# Shaping a nanobody against a ribonuclease P protein

The target is the ribonuclease P protein component from the Solemya velesiana gill symbiont.

Target sequence: MTAVKARFPRSSRLLKPAEFSRVFERPGKSVDNCFTVFYRSNDLEGPRLGLAISKKNVRRAVDRNLIKRLIRESFRIRQPQLGGLDIIVMARRNLPIGDRSALRDSLDKHWSNLVKRNKKR

Starting nanobody, numbered sequentially along its chain: QVQLVESGGGLVQAGGSLTLSCVASGRISDDYYMGWFRQAPGKEREFVAAILLSIGNTNYADSVKGRFTISRDDAKNTVYLQMNSLKPEETAVYYCAAVHFLADNILSGKYDYWGQGTQVTVSS

Computed backbone of the complex, before any changes:
Amino acid sequence: MTAVKARFPRSSRLLKPAEFSRVFERPGKSVDNCFTVFYRSNDLEGPRLGLAISKKNVRRAVDRNLIKRLIRESFRIRQPQLGGLDIIVMARRNLPIGDRSALRDSLDKHWSNLVKRNKKR
Amino acid sequence: QVQLVESGGGLVQAGGSLTLSCVASGRISDDYYMGWFRQAPGKEREFVAAILLSIGNTNYADSVKGRFTISRDDAKNTVYLQMNSLKPEETAVYYCAAVHFLADNILSGKYDYWGQGTQVTVSS
């Protein structure tokens, strides 16, 4: 079941400012109380993930690191289904940092929304 | 309500530099882009640059990349546009504007708040 403990490879990351800018320019959007998820088609074989977990929205560094970890883990599980999307996950100011189950459920719903919207033509 | 006030416009020779400022009266949410559009005589208003207040991500029109820099000072509720290597065709009224980050297309002129504009004239 834990067939893959593979790292989150660099090829699956949005790292450069220009890559973030491209998504933010004309994004698809999925929004709830925990996260705002922006996405845009990338013409690649697979998805790439960028994280926007600001100090203004999540004050403590330990909390930001926890949130980043949860997002990356959730992304890895759904990666085969997401297709060629560049995706940015932004933390909302009021997310329930102490409720990992709520955060995971929120992320799963976002991924499902992206899969559905990516299939619509 | 949010009011945007531009300053720093003026006359400059081609190749010169100018810094525009935009002060937001009242508190604008971090969930907004603040940025700049410009309108030359007889032309439509066009996007120049914007910065997302929550994370500092920037977007630029292709025509100004490498020459213009947008920045912010959160303590002063101010956004700056540093314009270098100015060209005569950049003569225009420059407008500060703000839009929610959930906007469909930040390059469009469908922004929620607009300033009055400040004239920039680049002489040859």

All structures and binding outcomes here are computational predictions, not measurements.

## The surfaces around target Lys29 and Phe24

Round 1 makes the swap Asp104→Glu in the binder's CDR3, where the aspartate forms a salt bridge with target Lys29. The variant is predicted to perform worse than the starting design, which remains the template, the design each new round builds on. Glu104 only grazes Lys29, and binder Ile106 loses its backbone hydrogen bond with target Glu25. Since the charge is unchanged, the extra length probably disturbs how the loop sits.

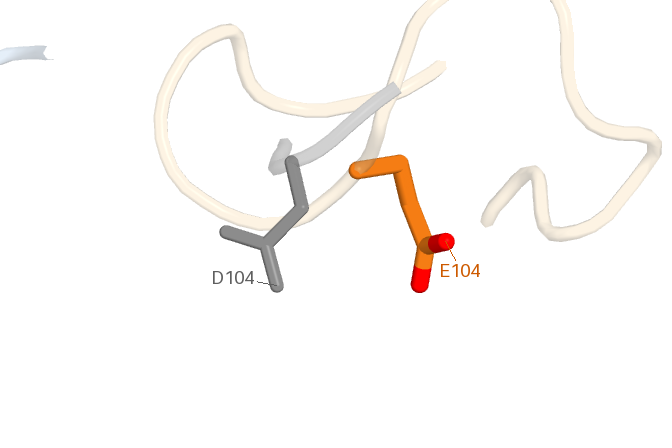
Asp104→Glu is shown with the old binder laid onto the new pose, the old side chain gray and the new one orange; target residues, blue in close-ups, are too distant to appear here. In every panel, a dashed line is a polar contact in that particular model; only those that persist from model to model count as bonds in the text.

Round 2 tries Leu52→Ile in CDR2, where the leucine rests against target Phe24. Compared with the template, its predicted binding is judged better, and the swap is carried forward. Ile52 still meets Phe24, but CDR3 rearranges around target Lys29: binder Phe101 and Asp104 gain backbone hydrogen bonds to it, while the Leu102 contacts with it and the Asp104 salt bridge disappear. Branching nearer the backbone may seat this hydrophobic side chain better.

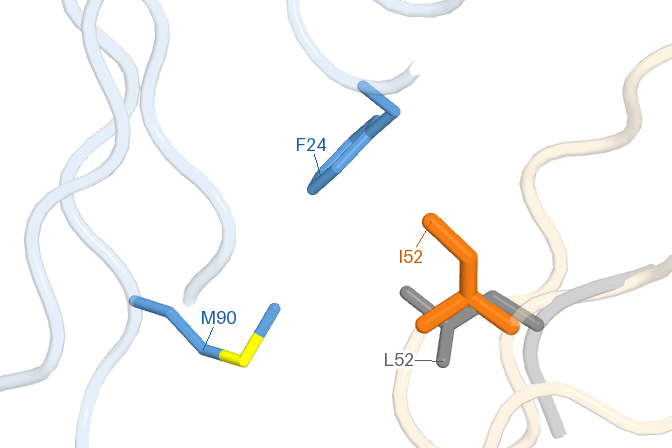
Leu52→Ile is shown beside target Phe24 and Met90.

Round 3 combines Asp30→Asn/Tyr33→Leu/Asn105→Val. In CDR1, Asp30 forms a salt bridge with target Lys56, and Tyr33 brushes target Phe24 and Phe38. In CDR3, Asn105 lies against target Pro27 and hydrogen-bonds to Lys29. Our model suggests that the combination severely hinders recognition of the target, so it is dropped. No reliable pose emerges. Lost polar contacts may contribute, but no single swap can be blamed.

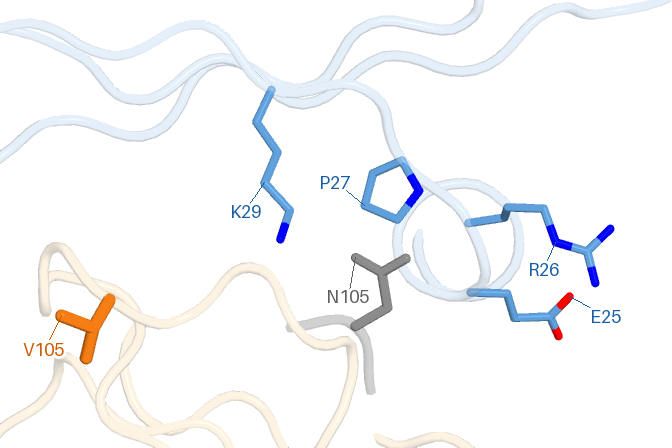
Asn105→Val, laid onto the template's pose, is shown with target Glu25, Arg26, Pro27 and Lys29.

Round 4 makes Tyr33→Trp, replacing the tyrosine that only just reaches target Phe24 and Phe38. What this produces is tighter predicted binding, and Trp33 joins the template. The tryptophan settles against Phe24, probably because its larger ring system spans a gap that tyrosine leaves. Elsewhere, binder Leu53 gains a backbone hydrogen bond to target Lys56 and binder Leu102 returns to target Lys29, although binder Asn57 loses its hydrogen bond to target Ser21.

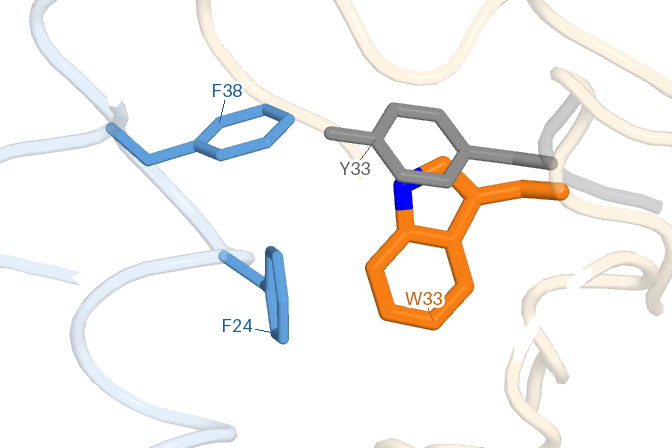
Tyr33→Trp is shown with target Phe24 and Phe38.

## CDR2 and the neighboring CDR3 contacts

Round 5 tests Ser54→Ile, at a binder serine that lightly touches the target's own Ser54 and Lys56. Against the target, the variant is predicted to perform far worse than the template and is set aside. Ile54 makes a backbone hydrogen bond to target Ser54 and presses against it and target Lys56, Asn57 and Met90, while binder Leu53 loses its bond to Lys56. Added contact is not necessarily favorable: in this setting, the bulk may displace the loop.

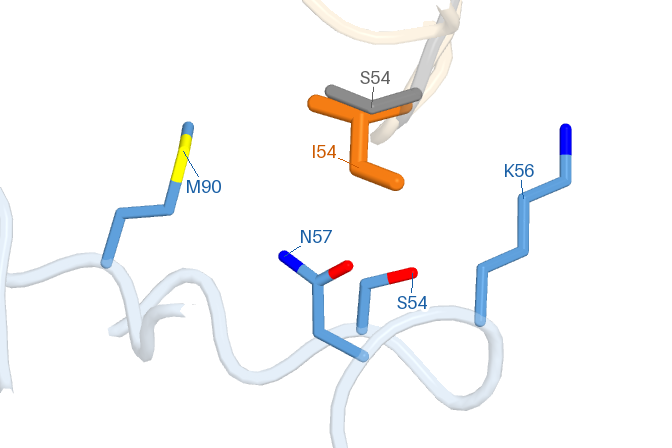
Binder Ser54→Ile is shown among target Ser54, Lys56, Asn57 and Met90.

Round 6 brings Leu53→Arg/Ile55→Leu/Leu107→Glu. Leu53 has its backbone bond to target Lys56, Ile55 nestles among target Phe24, Ala52 and Met90, and Leu107 in CDR3 leans on target Glu25. The variant's computed binding is judged far worse, and the template stands. The complex cannot be modelled with confidence. Repulsion between Glu107 and Glu25, or a poorer fit at 55, is plausible but untested in isolation.

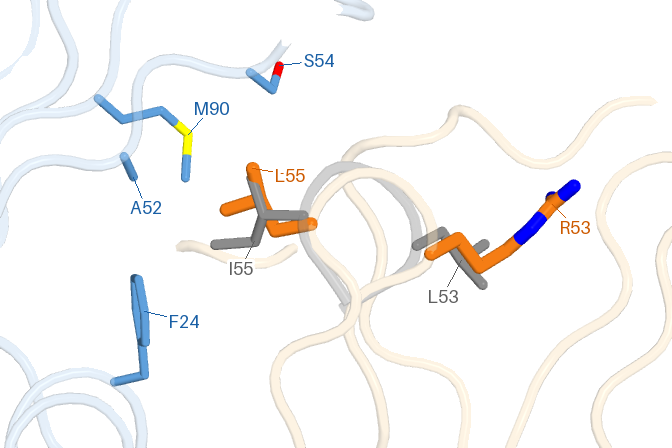
Ile55→Leu and Leu53→Arg, laid onto the template's pose, are shown with target Phe24, Ala52, Ser54 and Met90.

Round 7 swaps Asn57→Val in CDR2, where the asparagine lies against target Phe24. Our model suggests that this leaves recognition about the same, so the template keeps Asn57. Valine preserves the Phe24 contact, and binder Asn59 gains a hydrogen bond to target Ser21. The amide at 57 therefore appears dispensable.

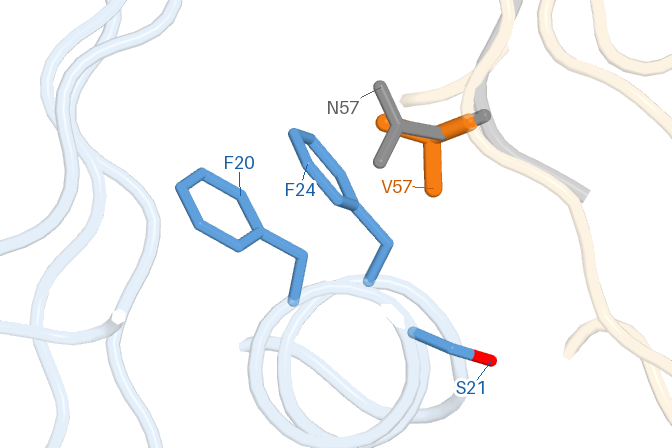
Binder Asn57→Val is shown beside target Phe20, Ser21 and Phe24.

Round 8 changes CDR3 with Phe101→Met/Asn105→Gln/Ile106→Asn. Phe101 covers target Phe38 and Met90, Asn105 now touches target Arg26, and Ile106 holds target Glu25 through packing and a backbone-to-backbone hydrogen bond. What these swaps produce is much weaker predicted binding, and none is kept. There is no dependable pose to inspect, so the loss of hydrophobic surface is only a possible explanation.

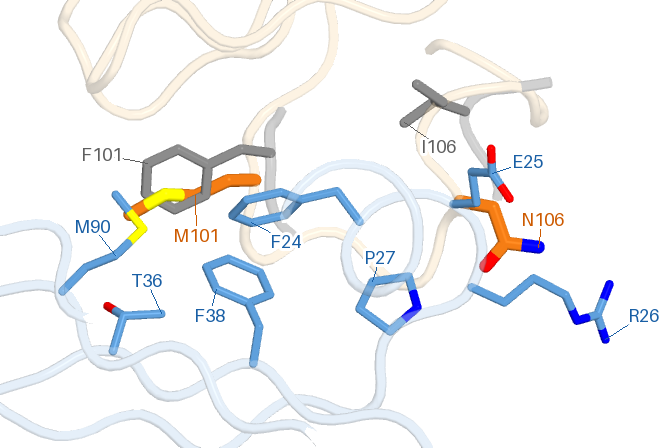
Phe101→Met and Ile106→Asn are shown with target residues including Phe24, Glu25, Phe38 and Met90.

Round 9 tries Ser54→Arg/Asn57→Phe/Phe101→Lys. In the template, Ser54 skims target Ser54 and Lys56, Asn57 meets target Phe24, and Phe101 meets target Phe38 and Met90. The variant is predicted to perform far worse and is discarded. Its placement on the target is uncertain. Positive charges near Lys56 and on a hydrophobic patch could both be costly, as could the larger ring at 57.

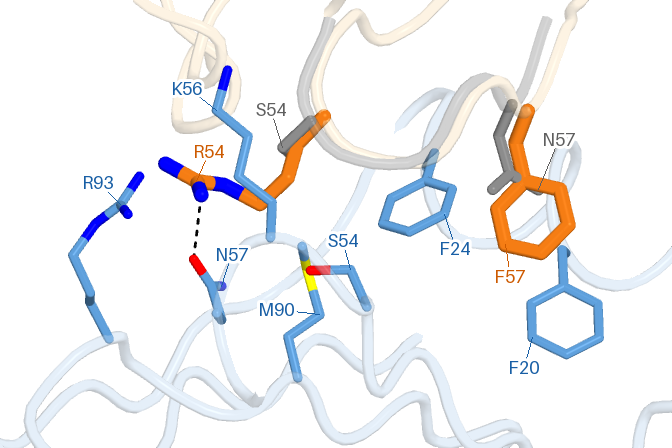
Binder Ser54→Arg and Asn57→Phe are shown with target residues including Phe20, Phe24, Lys56 and Met90.

Round 10 changes the same positions, with the same starting contacts, through Ser54→Ile/Asn57→Val/Phe101→Ile. Its predicted binding is judged better, and all three swaps enter the template. Ile54 rests on target Lys56, Val57 spreads across target Phe20, Ser21 and Phe24, and Ile101 retains target Phe38 and Met90. Binder Asn59 gains hydrogen bonds to target Ser21 and Glu25.

Alone, Ile54 is strongly unfavorable and Val57 neutral, while Ile101 has no separate test, so the three may fit only as a group. Binder Leu53 again loses its bond to Lys56, which suggests that this loss alone does not explain round 5.

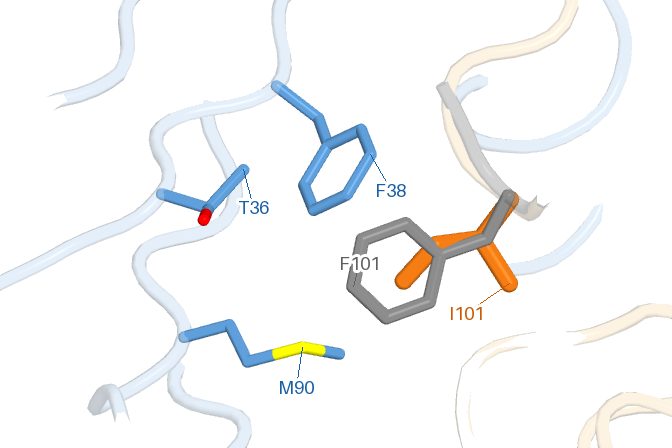
Phe101→Ile is shown with target Thr36, Phe38 and Met90.

## Around target Met90 and Lys56

Round 11 makes Ile101→Thr, at the isoleucine lying on target Phe38 and Met90. Our model suggests that this greatly hinders recognition, so Ile101 stays. Threonine keeps Phe38 but lets go of Met90. Binder Ile55 also leaves Met90, Ile54 shifts onto it, and Val57 loses target Phe24. A smaller, polar side chain probably fills this hydrophobic site poorly, with effects that spread into CDR2.

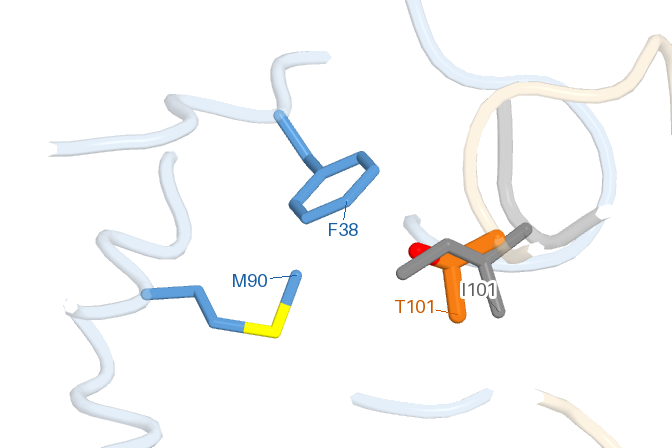
Ile101→Thr is shown beside target Phe38 and Met90.

Round 12 tests Asp30→Ser, at the CDR1 aspartate that forms a salt bridge with target Lys56. The result is essentially unaltered predicted binding, and the template retains Asp30. Serine hardly reaches Lys56, so the bridge seems to contribute little, perhaps because pairing the charges only just repays the cost of taking water away from them.

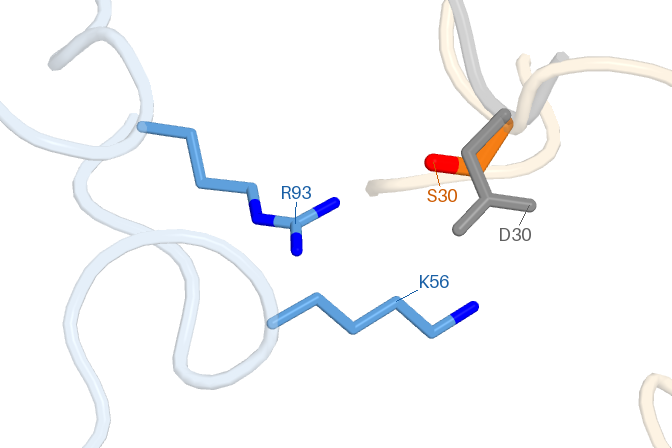
Asp30→Ser is shown with target Lys56 and Arg93.

Round 13 combines Trp33→Met/Ile54→Val/Asn59→Ser. Trp33 contacts target Phe24, Ile54 contacts target Lys56, and Asn59 hydrogen-bonds to target Ser21 and Glu25. Against the target, the variant is predicted to fare far worse, leaving the template unchanged. Met33 finds no stable contact, Val54 moves to target Met90, and Ser59 bonds only to Glu25. Binder Ile55 loses Met90 and Val57 loses Phe24. Thinner coverage of Phe24 is a likely cost, though the swaps cannot be separated.

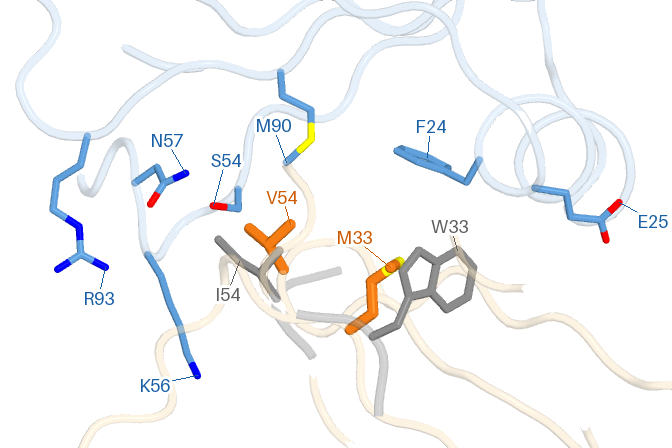
Ile54→Val and Trp33→Met are shown with target residues including Phe24, Lys56 and Met90.

## Target Glu25, Lys29 and the adjoining hydrophobic patch

Round 14 swaps Ile106→Leu, where the isoleucine lies against target Glu25 and shares a backbone hydrogen bond with it. The variant's computed binding is judged far worse, and Ile106 remains. Leucine preserves both interactions, so the local contacts do not explain the drop. Farther away, binder Ile55 loses target Met90 and binder Asn59 loses its bond to Glu25, hinting that the altered branching shifts the binder.

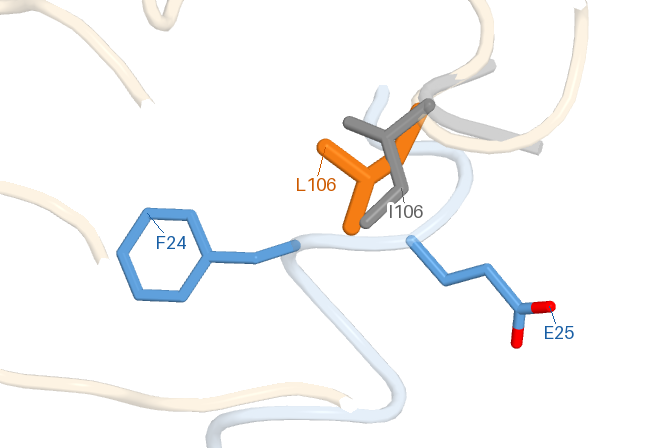
Ile106→Leu is shown beside target Phe24 and Glu25.

Round 15 tries Leu102→Tyr. The leucine touches target Lys29, Val31 and Phe38 and makes a backbone hydrogen bond to Lys29. Our model suggests that the swap has little effect on recognition, and it is not adopted. Tyrosine keeps those contacts and adds packing and a hydrogen bond with target Thr36. There seems to be room for a ring, but the new bond may merely replace one with water.

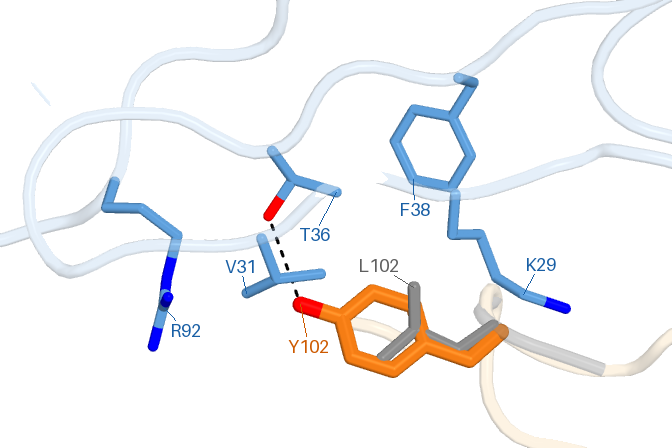
Leu102→Tyr is shown with target Lys29, Val31, Thr36, Phe38 and Arg92.

Round 16 makes Asp30→Asn/Asp104→Pro/Asn105→Leu. In this template, the aspartates form salt bridges with target Lys56 and Lys29 respectively, and Asn105 rests on target Arg26. What the combination produces is much weaker predicted binding, so it is dropped. Both bridges vanish, Leu105 has no lasting contact, and binder Asn59 loses its bonds to target Ser21 and Glu25. Because position 30 tolerates serine, the CDR3 swaps are the likelier cause, perhaps through proline constraining the loop.

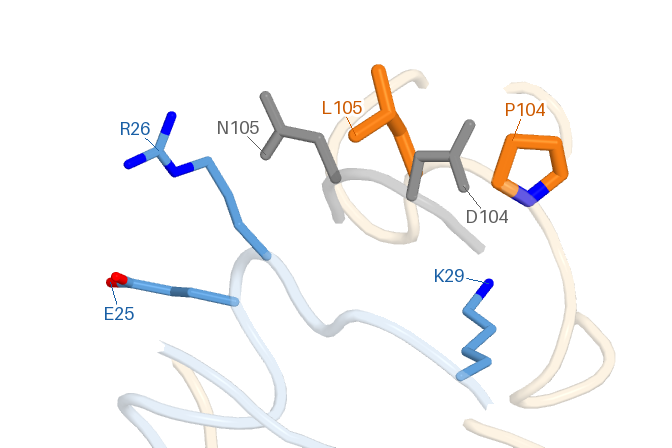
Asp104→Pro and Asn105→Leu are shown with target Glu25, Arg26 and Lys29.

Round 17 brings Asn105→Ser/Leu107→Arg/Lys110→Glu in CDR3. Asn105 touches target Arg26 and Leu107 touches target Glu25, while Lys110 has no consistent partner on the target. The variant is predicted to perform worse, and the template holds. Arg107 gains a salt bridge with Glu25, but binder Asn59 loses its bond to that residue. Ser105 makes only glancing contact, and Glu110 stays unengaged. The arginine may simply compete with an existing interaction, though its effect is not isolated.

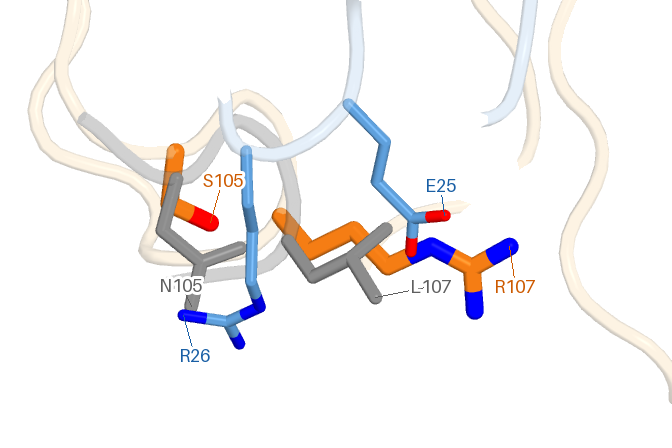
Asn105→Ser and Leu107→Arg are shown beside target Glu25 and Arg26.

Round 18 tests Ile55→Arg, at the CDR2 isoleucine tucked among target Phe24, Ala52 and Met90. Its predicted binding is judged worse, so Ile55 is kept. Arginine contacts target Phe20 and Ala52 and hydrogen-bonds to the backbone of target Leu51, but gives up Phe24 and Met90. Binder Ile52 also loses Phe24. The new bond probably cannot pay for placing a charge in hydrophobic surroundings.

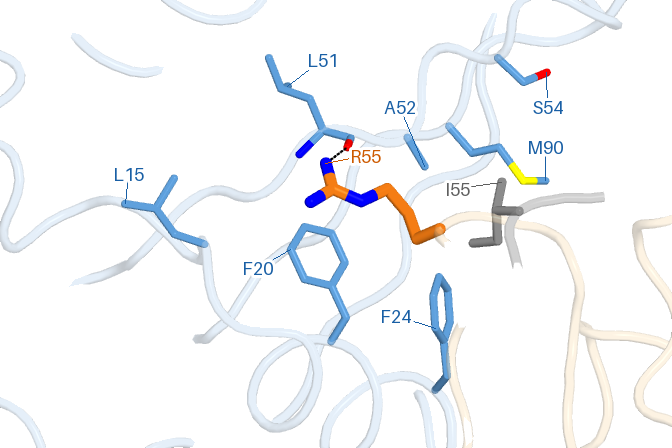
Ile55→Arg is shown with target residues including Phe20, Phe24, Leu51, Ala52 and Met90.

## The whole interface

The best design is the template from round 10, carrying Tyr33→Trp/Leu52→Ile/Ser54→Ile/Asn57→Val/Phe101→Ile. It is predicted to bind far better than the starting nanobody, and its interface is modelled with confidence.

Final sequence: QVQLVESGGGLVQAGGSLTLSCVASGRISDDYWMGWFRQAPGKEREFVAAIILIIGVTNYADSVKGRFTISRDDAKNTVYLQMNSLKPEETAVYYCAAVHILADNILSGKYDYWGQGTQVTVSS

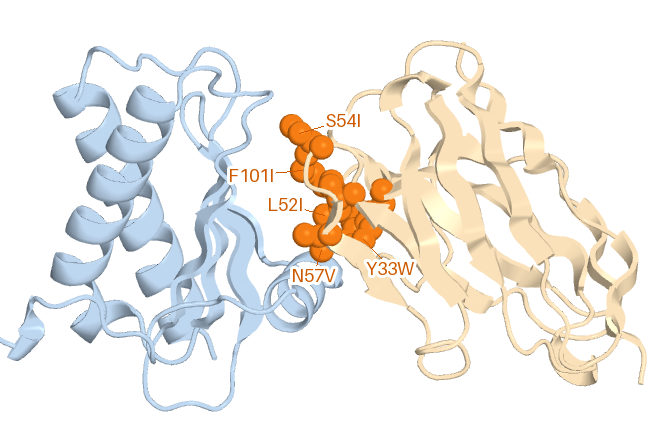
The final complex is shown with the target pale blue, the binder pale orange and the side chains that differ from the start as orange spheres.

The predictions favor closely fitted hydrophobic coverage of target Phe24, Phe38 and Met90. On the binder, that means a large aromatic at 33, isoleucines at 52, 55 and 101, and valine at 57. Isoleucine at 54 is favored only alongside Val57 and Ile101, where it rests on target Lys56.

Around this core, they favor keeping binder Asn59 bonded to target Ser21 and Glu25, isoleucine at 106 against Glu25, and the short aspartate at 104 near target Lys29. Binder position 30 tolerates serine and 102 tolerates tyrosine, without a predicted gain.

They disfavor polar or charged side chains at binder positions 55 and 101, and changes that pull Ile55 away from target Met90. Even conservative swaps, such as glutamate at 104 or leucine at 106, carry a predicted cost, so side-chain shape deserves as much attention as chemical class.